Antibody Fv designs against elongation factor P

Target, bacterial elongation factor P: MISVTELRAGIVFEEKGQIYQVLSYEHIKMGRGSANIKVKVKNLLSGATINKSFISGARVNNIDLIKKDLQFLYKDPSARASTELSRMSSGQGLAYFMDPGNFEQVSISLSKLSGHEFLKEGDNFSLSFYNNEPLSLNLPSKIKFKVLETGPSVRGNTATNVFKDAILENGIKTKVPLFIKTGDSISIDTKTGAYTEKA

Starting Fv, numbered sequentially along each chain: VH: QITLKESGPTLVKPTQTLTLTCTVSGFSLTNYKIHWIRQPPGKALEWLGVIHKLGIKLYNAAFMSRLTITKDNSKNQVVLTMNNMDPVDTATYYCARSITRTTPLSYWGQGTLVTVSS VL: DIQMTQSPSSLSASVGDRVTITCKASQDVDNYLAWYQQKPGKAPKLLIYDATTRFTGVPDRFSGSGYGTDFTFTISSLQPEDIATYFCQQYFSRPWTFGQGTKLEIK

Co-folded model of the target and the binder:
């Protein structure tokens, strides 16, 4: 249990069977001596982003997630968890990971894995667990990808900032500067999917 | 230039084991997946299975009991082994490349016709 | 297994004609659908993937549309070199499955 005045981005707490991760917070002082804490949270079970308000002096059940580095193997858009009914929508299906230490496989619903489009088969990724259940994917802010397919390269300075389509090694499509060529490694912002720099 | 080429016997007797080798060039097996697909004469293509860049194998359940796919990254080779061949297994066998499990088969080998008869 | 059913099974058309081939999946495959061209004695060539996206180097006369279970492949102006058999394929669910093909001939 911690005071709501201690909430910070990244802190995880449980409330009424739901698990919330703090995205941002605001401490608002009321003119009558009481304070109000507003937080933007992500529900890690549903994936929804919501705002919550607390009176200063309220407490929440903070929880610690176990982080594991797992090797990403592949996605299967047609696979379903035994208790889940899946329909046509983005993020349906399962992602399969392997623990590199014991070679056990773990399947995780794509609906729980915000940012799963940036997964790269064969690489290790950090996941957060609670009670042996995977809750979230912890991506770095930038990930390097090899360009597999793109249009002709234009030599020289790119001061015009003209962009072309590219397909990356994990199947993502993105826009890249004209000087990028097939086989180059580039850095991608994992929040936006945008090209940031040549690696 | 990206190339895939199937090689192996063109005639196999019933009950024998077929072994085909897919030799690749212009890319690394550490970055891509290789599928095996066959086409019986005059019939639709049949997907047999895939080997992922990490050596993970996924097979069509209809063939799983007699099908093995292996690879040697250093030799640029992917090997298909199919046990207990039958005349109905007569087909042209192809290897093909994909990027991820959920991407199409963008590059194919020329194929090799395998006839199963006594 | 998801069955892919093409219509028609064969087709004759004149140079310059608009050609349309349909493909029906027995289950929803989202947009995980590709179209291939296969000439006699040759391996299939990828034309369209993700239902609507042309593969690199594929002429603009080839297009695809559809989502879910009903898909359409179109050649806007038939050329002599387009004589081939055309296949749809789903890559949504294992095993991946192919249509029986549509044989296209020039009158």
């Amino acid at each position: 249990m911690i005071s709501v005045t201690e909430l910070r981005a990244g802190i995880v707490f449980e409330e009424k069977g739901q698990i919330y991760q703090v995205l941002s917070y605001e401490h608002i002082k009321m003119g009558r001596g009481s304070a109000n804490i507003k937080v933007k949270v992500k529900n890690l079970l549903s994936g929804a982003t919501i705002n919550k308000s607390f009176i200063s002096g309220a407490r929440v059940n903070n929880i610690d997630l176990i982080k594991k580095d797992l090797q990403f193997l592949y996605k299967d858009p047609s696979a379903r968890a035994s208790t889940e009914l899946s329909r046509m929508s983005s993020g349906q299906g399962l992602a399969y990971f392997m623990d590199p230490g014991n070679f056990e496989q773990v399947s995780i619903s794509l609906s729980k894995l915000s940012g799963h489009e940036f997964l790269k088969e064969g690489d290790n990724f950090s996941l957060s667990f609670y009670n042996n259940e995977p809750l979230s994917l912890n991506l770095p802010s930038k990930i390097k990808f090899k360009v597999l397919e793109t249009g002709p390269s234009v030599r020289g300075n790119t001061a015009t900032n003209v962009f072309k389509d590219a397909i990356l090694e994990n199947g993502i499509k993105t826009k890249v500067p004209l000087f990028i060529k097939t086989g180059d490694s580039i850095s991608i912002d994992t929040k936006t999917g945008a090209y940031t720099e040549k690696a | 230039q990206i190339t895939l080429k199937e090689s192996g016997p063109t005639l196999v007797k019933p009950t024998q084991t077929l072994t085909l080798t897919c030799t690749v060039s212009g890319f690394s097996l550490t970055n891509y997946k290789i599928h095996w697909i066959r086409q019986p004469p005059g019939k639709a293509l049949e997907w047999l299975g895939v080997i992922h860049k990490l050596g993970i194998k996924l097979y069509n359940a209809a063939f799983m009991s007699r099908l093995t796919i292996t690879k040697d990254n250093s030799k640029n080779q992917v090997v298909l082994t199919m046990n207990n061949m039958d005349p109905v297994d007569t087909a042209t066998y192809y290897c093909a490349r994909s990027i991820t499990r959920t991407t199409p088969l963008s590059y194919w080998g020329q194929g090799t016709l395998v006839t199963v008869s006594s | 297994d998801i069955q892919m059913t093409q219509s028609p099974s064969s087709l004759s058309a004149s140079v310059g004609d608009r050609v349309t081939i349909t493909c029906k999946a027995s289950q929803d495959v989202d947009n995980y659908l590709a179209w291939y061209q296969q000439k006699p004695g040759k391996a299939p060539k990828l034309l369209i993937y993700d239902a609507t996206t042309r593969f690199t180097g594929v002429p603009d006369r080839f297009s695809g549309s559809g989502y879910g279970t009903d898909f359409t492949f179109t050649i806007s102006s038939l050329q002599p070199e387009d004589i081939a058999t055309y296949f749809c394929q789903q890559y949504f669910s294992r095993p991946w499955t192919f249509g029986q093909g549509t044989k296209l001939e020039i009158k």

The structures and binding outcomes described here are all computed predictions, with no affinity measurements behind them.

Step 1. VH R101→K + VL F92→Y was predicted to weaken binding severely relative to the starting Fv, which served as the first template. In that template, VH R101 in CDR-H3 formed a salt bridge with target D76, and VL F92 in CDR-L3 lay against the adjoining target loop at P77 and S78. The variant could not be placed on the target with any confidence, so there were no new contacts to interpret. Both mutations were chemically conservative, but they altered neighbouring parts of the interface at once, and the loss could not be assigned to either one. The template stayed as it was.

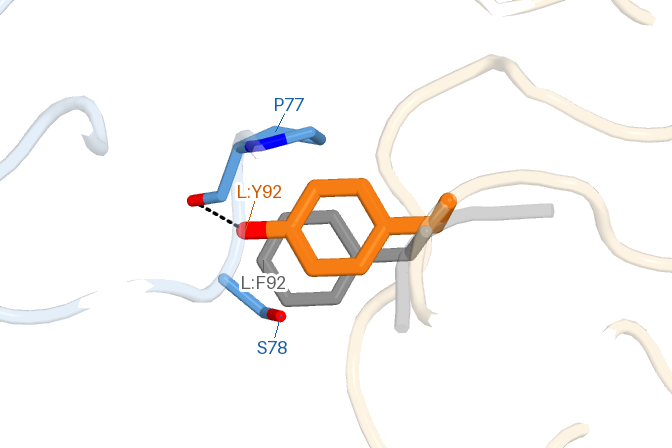
The site of VL F92→Y beside target P77 and S78, with old side chains in gray, new ones in orange and target residues in blue in the close-ups. The close-ups each come from a single predicted structure, whose polar contacts are dashed; some don't hold up in repeat predictions, and the text doesn't count them.

Step 2. VH K33→Y + VH R101→Y was predicted to boost binding greatly. In CDR-H1, VH K33 had formed a salt bridge with target E121, whereas the tyrosine both hydrogen-bonded to that glutamate and packed against it. At VH 101, the salt bridge to target D76 gave way to packing against target Y74 and D76. Nearby, VH K53 exchanged a hydrogen bond to the backbone of target E121 for a salt bridge with its side chain, VH T100 came against the same residue, and VH H52 gained a hydrogen bond to the backbone of target L73. Target E121 thus kept a positive partner while becoming more closely surrounded, a plausible source of the gain, although neither mutation was tested alone. This variant became the template.

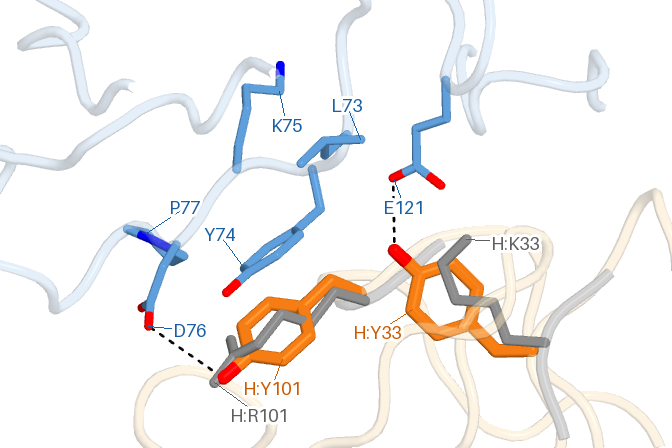
VH K33→Y + VH R101→Y, shown with the target stretch from L73 to P77 and with target E121.

Step 3. VL F55→R was predicted to be tolerated, with no clear change in binding. The CDR-L2 phenylalanine had rested against target E149, and the arginine only grazed that residue. Placing a positive charge near the glutamate did not produce a salt bridge, and giving up the ring contact appeared to cost little. The mutation was not carried forward.

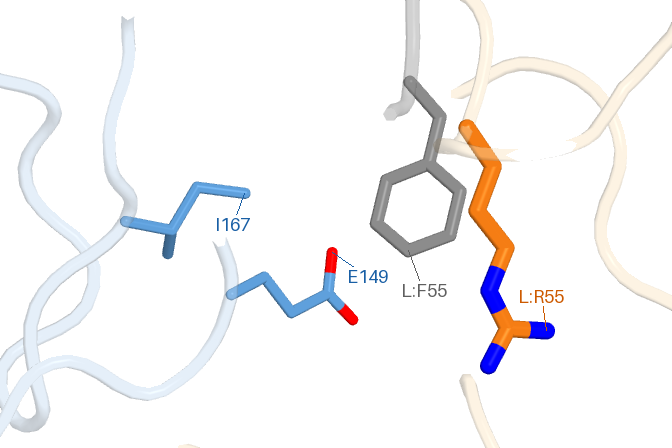
VL F55→R near target E149 and I167.

Step 4. VL S93→I + VL R94→L was disfavored by the calculation. Both CDR-L3 residues had made only glancing contact with target S78. The new isoleucine packed against target S78 and M88, while the leucine found no lasting partner. VH Y32, H52 and I56 picked up contacts, but VH L58 came away from target Y74 and VH T100 from target E121. Those losses may have outweighed the added hydrophobic contact, though such a mixed exchange gave no clear explanation. Neither mutation was kept.

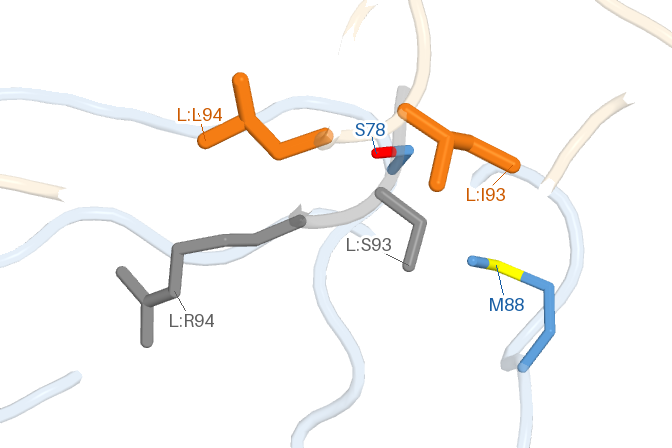
VL S93→I + VL R94→L with target S78 and M88.

Step 5. VH Y33→K + VH Y101→T was predicted to diminish binding. The lysine recovered its salt bridge with target E121, but VH K53 lost its own, and VH T100 no longer leaned on the glutamate. The threonine hydrogen-bonded to the backbone of target K75 in place of the tyrosine's packing on target Y74 and D76. The bond from VH H52 to the backbone of target L73 also disappeared, and gains that included a salt bridge from VL R94 to target D76 did not compensate. Much of the arrangement seen in step 2 had come undone, suggesting that a lysine at VH 33 competed with VH K53 where a tyrosine complemented it. The smaller side chain at VH 101 could also have contributed. The template was retained.

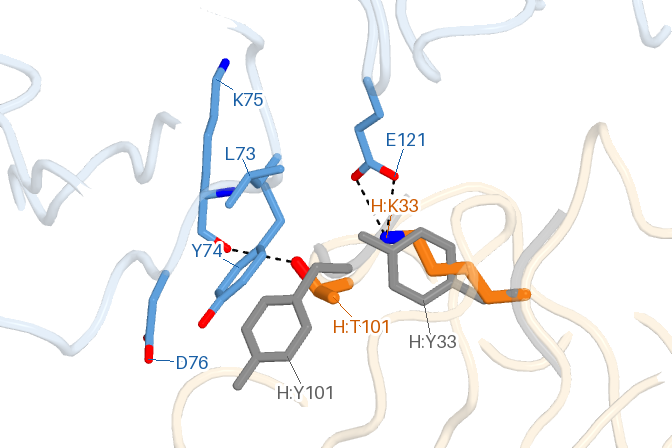
VH Y33→K + VH Y101→T with target L73, Y74, K75, D76 and E121.

Step 6. VL F92→A was predicted to be highly damaging. The phenylalanine had packed against target P77 and S78 while its backbone hydrogen-bonded to S78. Alanine preserved a backbone hydrogen bond but lost the packing, and new polar contacts from VH H52 to target E121 and from VL R94 to target D76 did not rescue it. As a single mutation, this pointed directly to the importance of the ring, probably because an aromatic face fits well against the nonpolar ring of proline. VL F92 remained in the template.

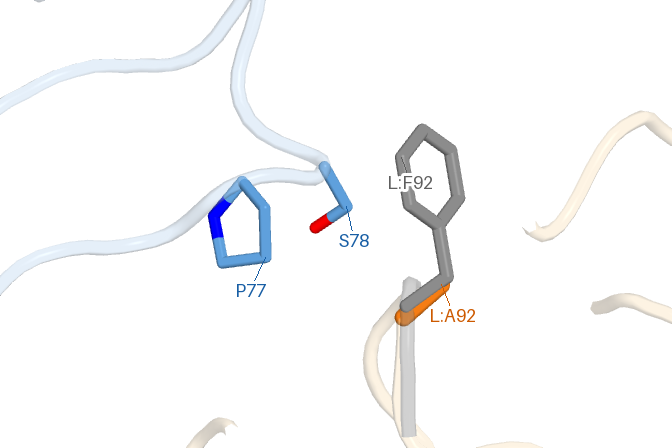
VL F92→A beside target P77 and S78.

Step 7. VL D28→W + VL F55→M left predicted binding essentially unchanged. Neither aspartate nor tryptophan at VL 28, in CDR-L1, held a contact with the target, so the large ring added no lasting interface. Methionine at VL 55 let go of target E149 without an evident penalty, in line with step 3. The pair was not adopted.

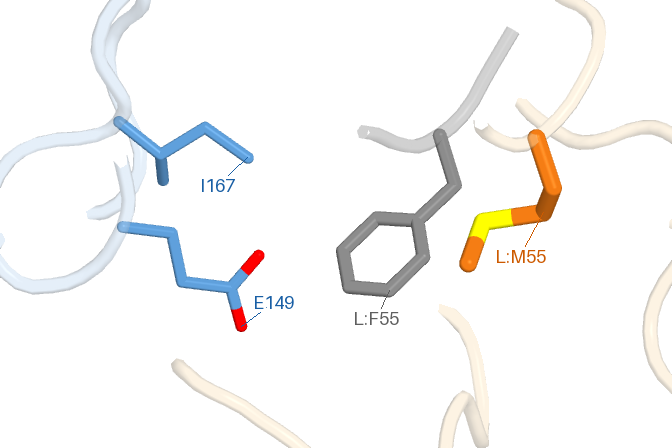
VL F55→M near target E149 and I167.

Step 8. VH Y33→T + VH I99→H was predicted to weaken binding. The short threonine lost both the hydrogen bond and the packing that the tyrosine had offered target E121. In CDR-H3, VH I99 had sat on the hydrophobic target residues L148 and I167. Histidine kept the L148 contact but traded I167 for target E169, to whose backbone it hydrogen-bonded. VH H52 shifted its contacts from target L73 and Y74 to E121, and VH Y101 lost its packing on target D76. Either the missing ring or a more polar residue on the hydrophobic patch could have accounted for the decline, and both mutations were dropped.

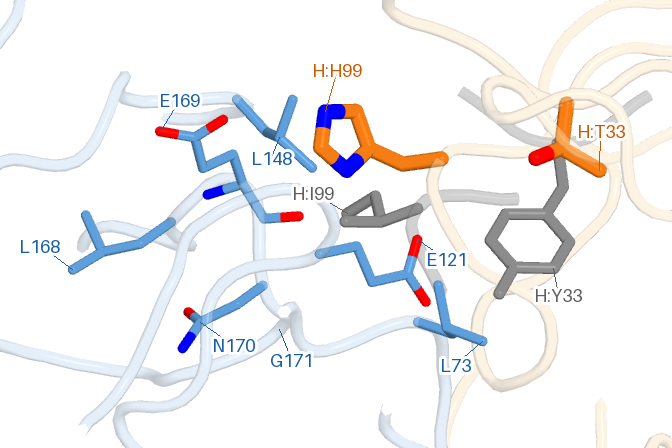
VH Y33→T + VH I99→H with target residues including L73, E121, L148 and E169.

Step 9. VL F55→K was neither favored nor disfavored by the calculation. Unlike the arginine of step 3, the lysine did form a salt bridge with target E149, replacing the phenylalanine's packing. An ion pair often repays little more than the cost of stripping water from its charges, which may explain why this one brought no net benefit. The template kept its phenylalanine.

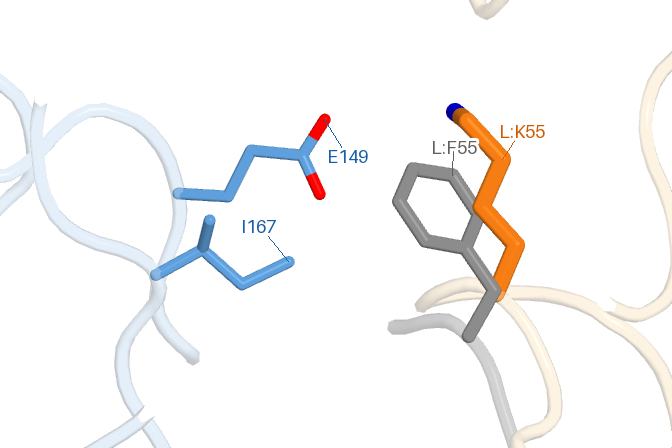
VL F55→K near target E149 and I167.

Step 10. VL F55→Y + VL W96→F was predicted to be tolerated but to offer no advantage. The tyrosine maintained the packing against target E149 and added a hydrogen bond to it, while VL 96 in CDR-L3 had no persistent target contact with either ring. VH K53 also regained its hydrogen bond to the backbone of target E121. With aromatic, aliphatic and positive side chains all faring alike, VL 55 appeared to contribute little. The template was unchanged.

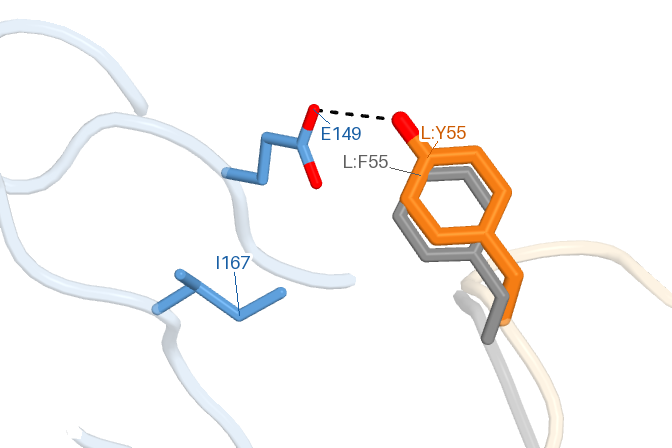
VL F55→Y near target E149 and I167.

Step 11. VL Y32→I had no appreciable effect on predicted binding. The CDR-L1 tyrosine had packed against target P77, and the isoleucine did the same. A branched hydrophobic side chain seemed sufficient for this contact with the proline, with no particular need for a ring or hydroxyl. The mutation was not taken up.

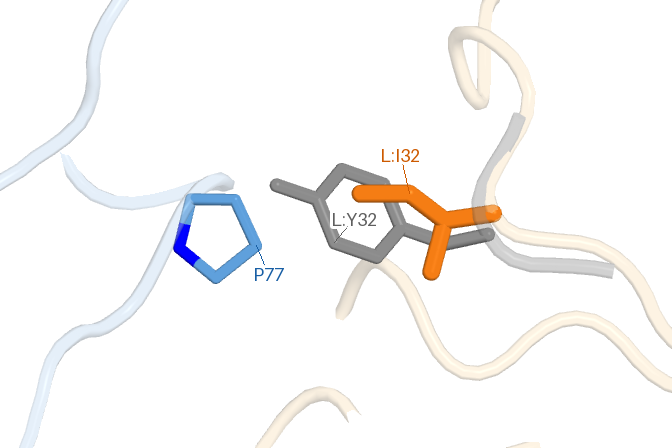
VL Y32→I beside target P77.

Step 12. VH K53→H was predicted to be damaging. The CDR-H2 lysine had lain along target E121 and formed a salt bridge with it. Histidine still packed there but offered a hydrogen bond instead, and VH H52 gained a hydrogen bond to the same glutamate. Because histidine is mostly uncharged at neutral pH, the likely cause was the loss of the positive charge. Charge pairing thus seemed to matter at target E121 in a way it had not at target E149. The lysine stayed in the template.

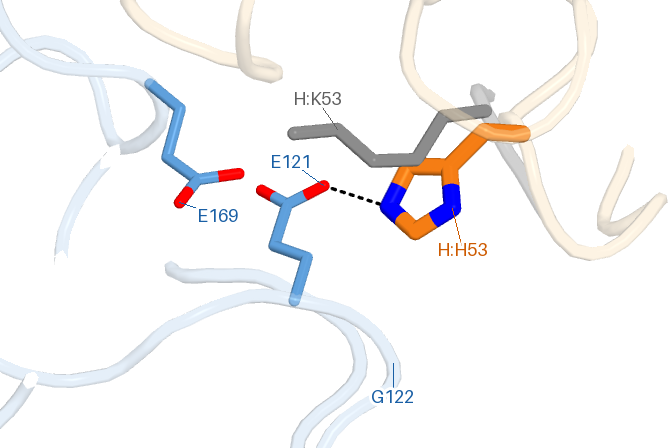
VH K53→H with target E121, G122 and E169.

Step 13. VH K53→Y + VH I99→N was predicted to diminish binding. The tyrosine covered target E121 and G122 and hydrogen-bonded to the G122 backbone, but could not replace the salt bridge. The asparagine gave up the isoleucine's contacts with target L148 and I167 and merely brushed target E121. Elsewhere, the backbone of VH Y101 gained a hydrogen bond to target E121, while VH H52 stopped packing on target Y74. The result was consistent with a preference for charge at VH 53 and a nonpolar side chain at VH 99, without separating the two. Neither mutation went forward.

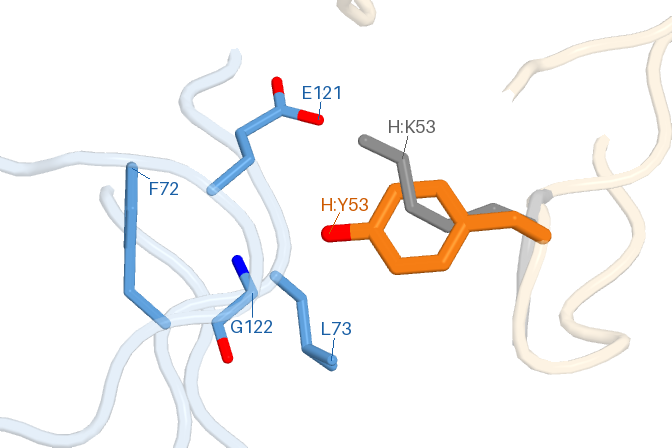
VH K53→Y, with the old binder superimposed on the new pose, beside target F72, L73, E121 and G122.

Step 14. VH Y101→W + VH T102→M was disfavored by the calculation. Where the tyrosine had settled against target Y74 and D76, the tryptophan only skimmed target K75, D76, P77 and E121. The methionine kept the threonine's contact with target P77 and extended it to K75, but VH L58 lost its hold on target Y74. Two enlarged neighbours in CDR-H3 may have been more than this surface could seat closely. The template again stood.

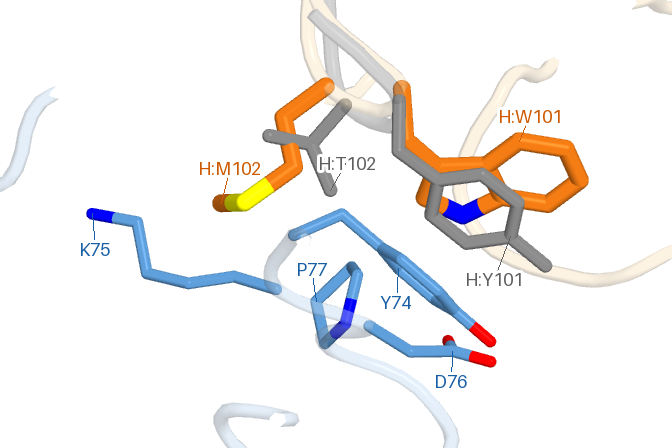
VH Y101→W + VH T102→M along target Y74, K75, D76 and P77.

Step 15. VH N31→Y was predicted to strengthen binding. The CDR-H1 asparagine had scarcely reached target K146, whereas the tyrosine packed against it. An aromatic ring can lie along the hydrocarbon part of a lysine, and the longer reach probably turned a marginal contact into a useful one. Around target E121, VH H52 gained a hydrogen bond and VH T100 lost its packing. The gain belonged to this single mutation, and the variant became the template.

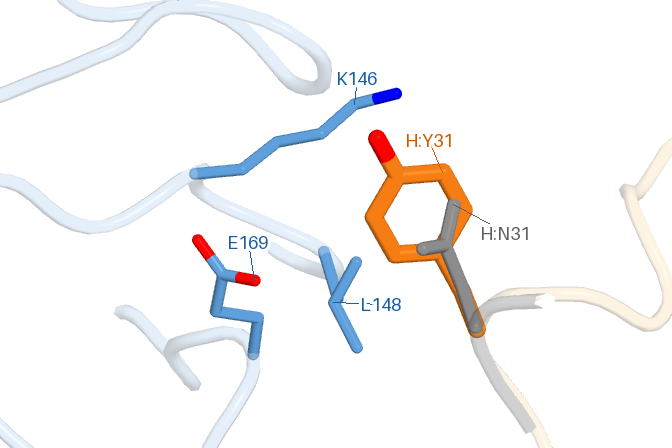
VH N31→Y with target K146, L148 and E169.

Step 16. VH Y101→R + VL R94→I was predicted to be advantageous. In the template, VH Y101 packed against target D76. The arginine formed a salt bridge with that aspartate and also lay against target Y74, while VH H52 added packing on target E121. VL R94 had only lightly touched target S78, and the isoleucine made no stable target contact. Arginine's combination of charge and reach offered a plausible explanation, although an indirect effect of the VL mutation could not be excluded. The return to the starting residue at VH 101 also suggested, without proving it, that the gain in step 2 had owed more to VH Y33. Both mutations were kept.

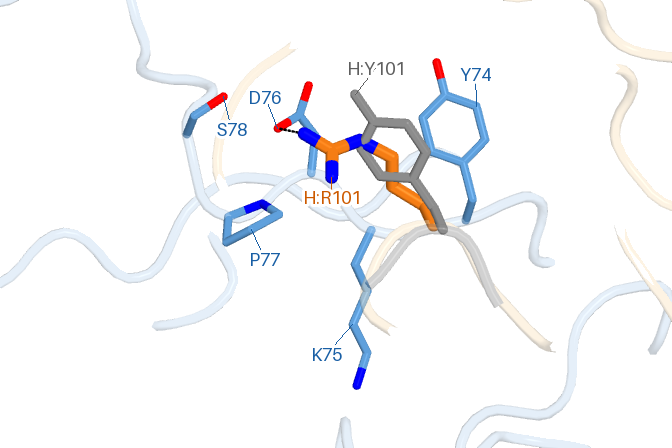
VH Y101→R along the target stretch from Y74 to S78.

The best design overall was the product of step 16: VH: QITLKESGPTLVKPTQTLTLTCTVSGFSLTYYYIHWIRQPPGKALEWLGVIHKLGIKLYNAAFMSRLTITKDNSKNQVVLTMNNMDPVDTATYYCARSITRTTPLSYWGQGTLVTVSS VL: DIQMTQSPSSLSASVGDRVTITCKASQDVDNYLAWYQQKPGKAPKLLIYDATTRFTGVPDRFSGSGYGTDFTFTISSLQPEDIATYFCQQYFSIPWTFGQGTKLEIK

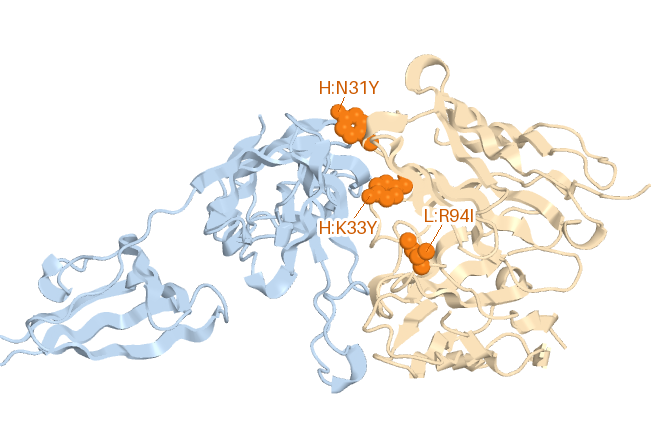
The whole final complex, with the target in pale blue, the Fv in pale orange and the side chains that differ from the start as orange spheres.

This design differed from the starting Fv by VH N31→Y + VH K33→Y + VL R94→I. It was predicted to bind far better than the start, and its interface was modelled with confidence.

The predictions favored a binder that engaged three parts of the target. Around target E121, they favored a tyrosine at VH 33 for packing and hydrogen bonding, together with a positively charged lysine at VH 53. VH H52 also contacted that glutamate, and VH L54 covered target G122. Along target L73 to S78, they favored a phenylalanine at VL 92 against P77 and S78, and a side chain at VH 101 able to engage Y74 and D76. Tyrosine served there, and arginine was present in the best design. VH H52, I56 and L58 lined the strand, while VH T102 and VL Y32 met target P77, with isoleucine an acceptable substitute at VL 32. Around target K146 and L148, they favored a tyrosine at VH 31 and, on the evidence of paired mutations only, a hydrophobic residue at VH 99 alongside VH Y32.

The clearest changes to avoid were removing the ring at VL 92 and removing the charge at VH 53. The calculation also disfavored pairs that included lysine or threonine at VH 33, histidine or asparagine at VH 99, lysine, threonine or tryptophan at VH 101, or tyrosine at VL 92, as well as hydrophobic replacement of VL 93 and 94 together. The mutations tried at VL 28, 55 and 96 made little difference to predicted binding, even when they added a salt bridge or hydrogen bond to target E149.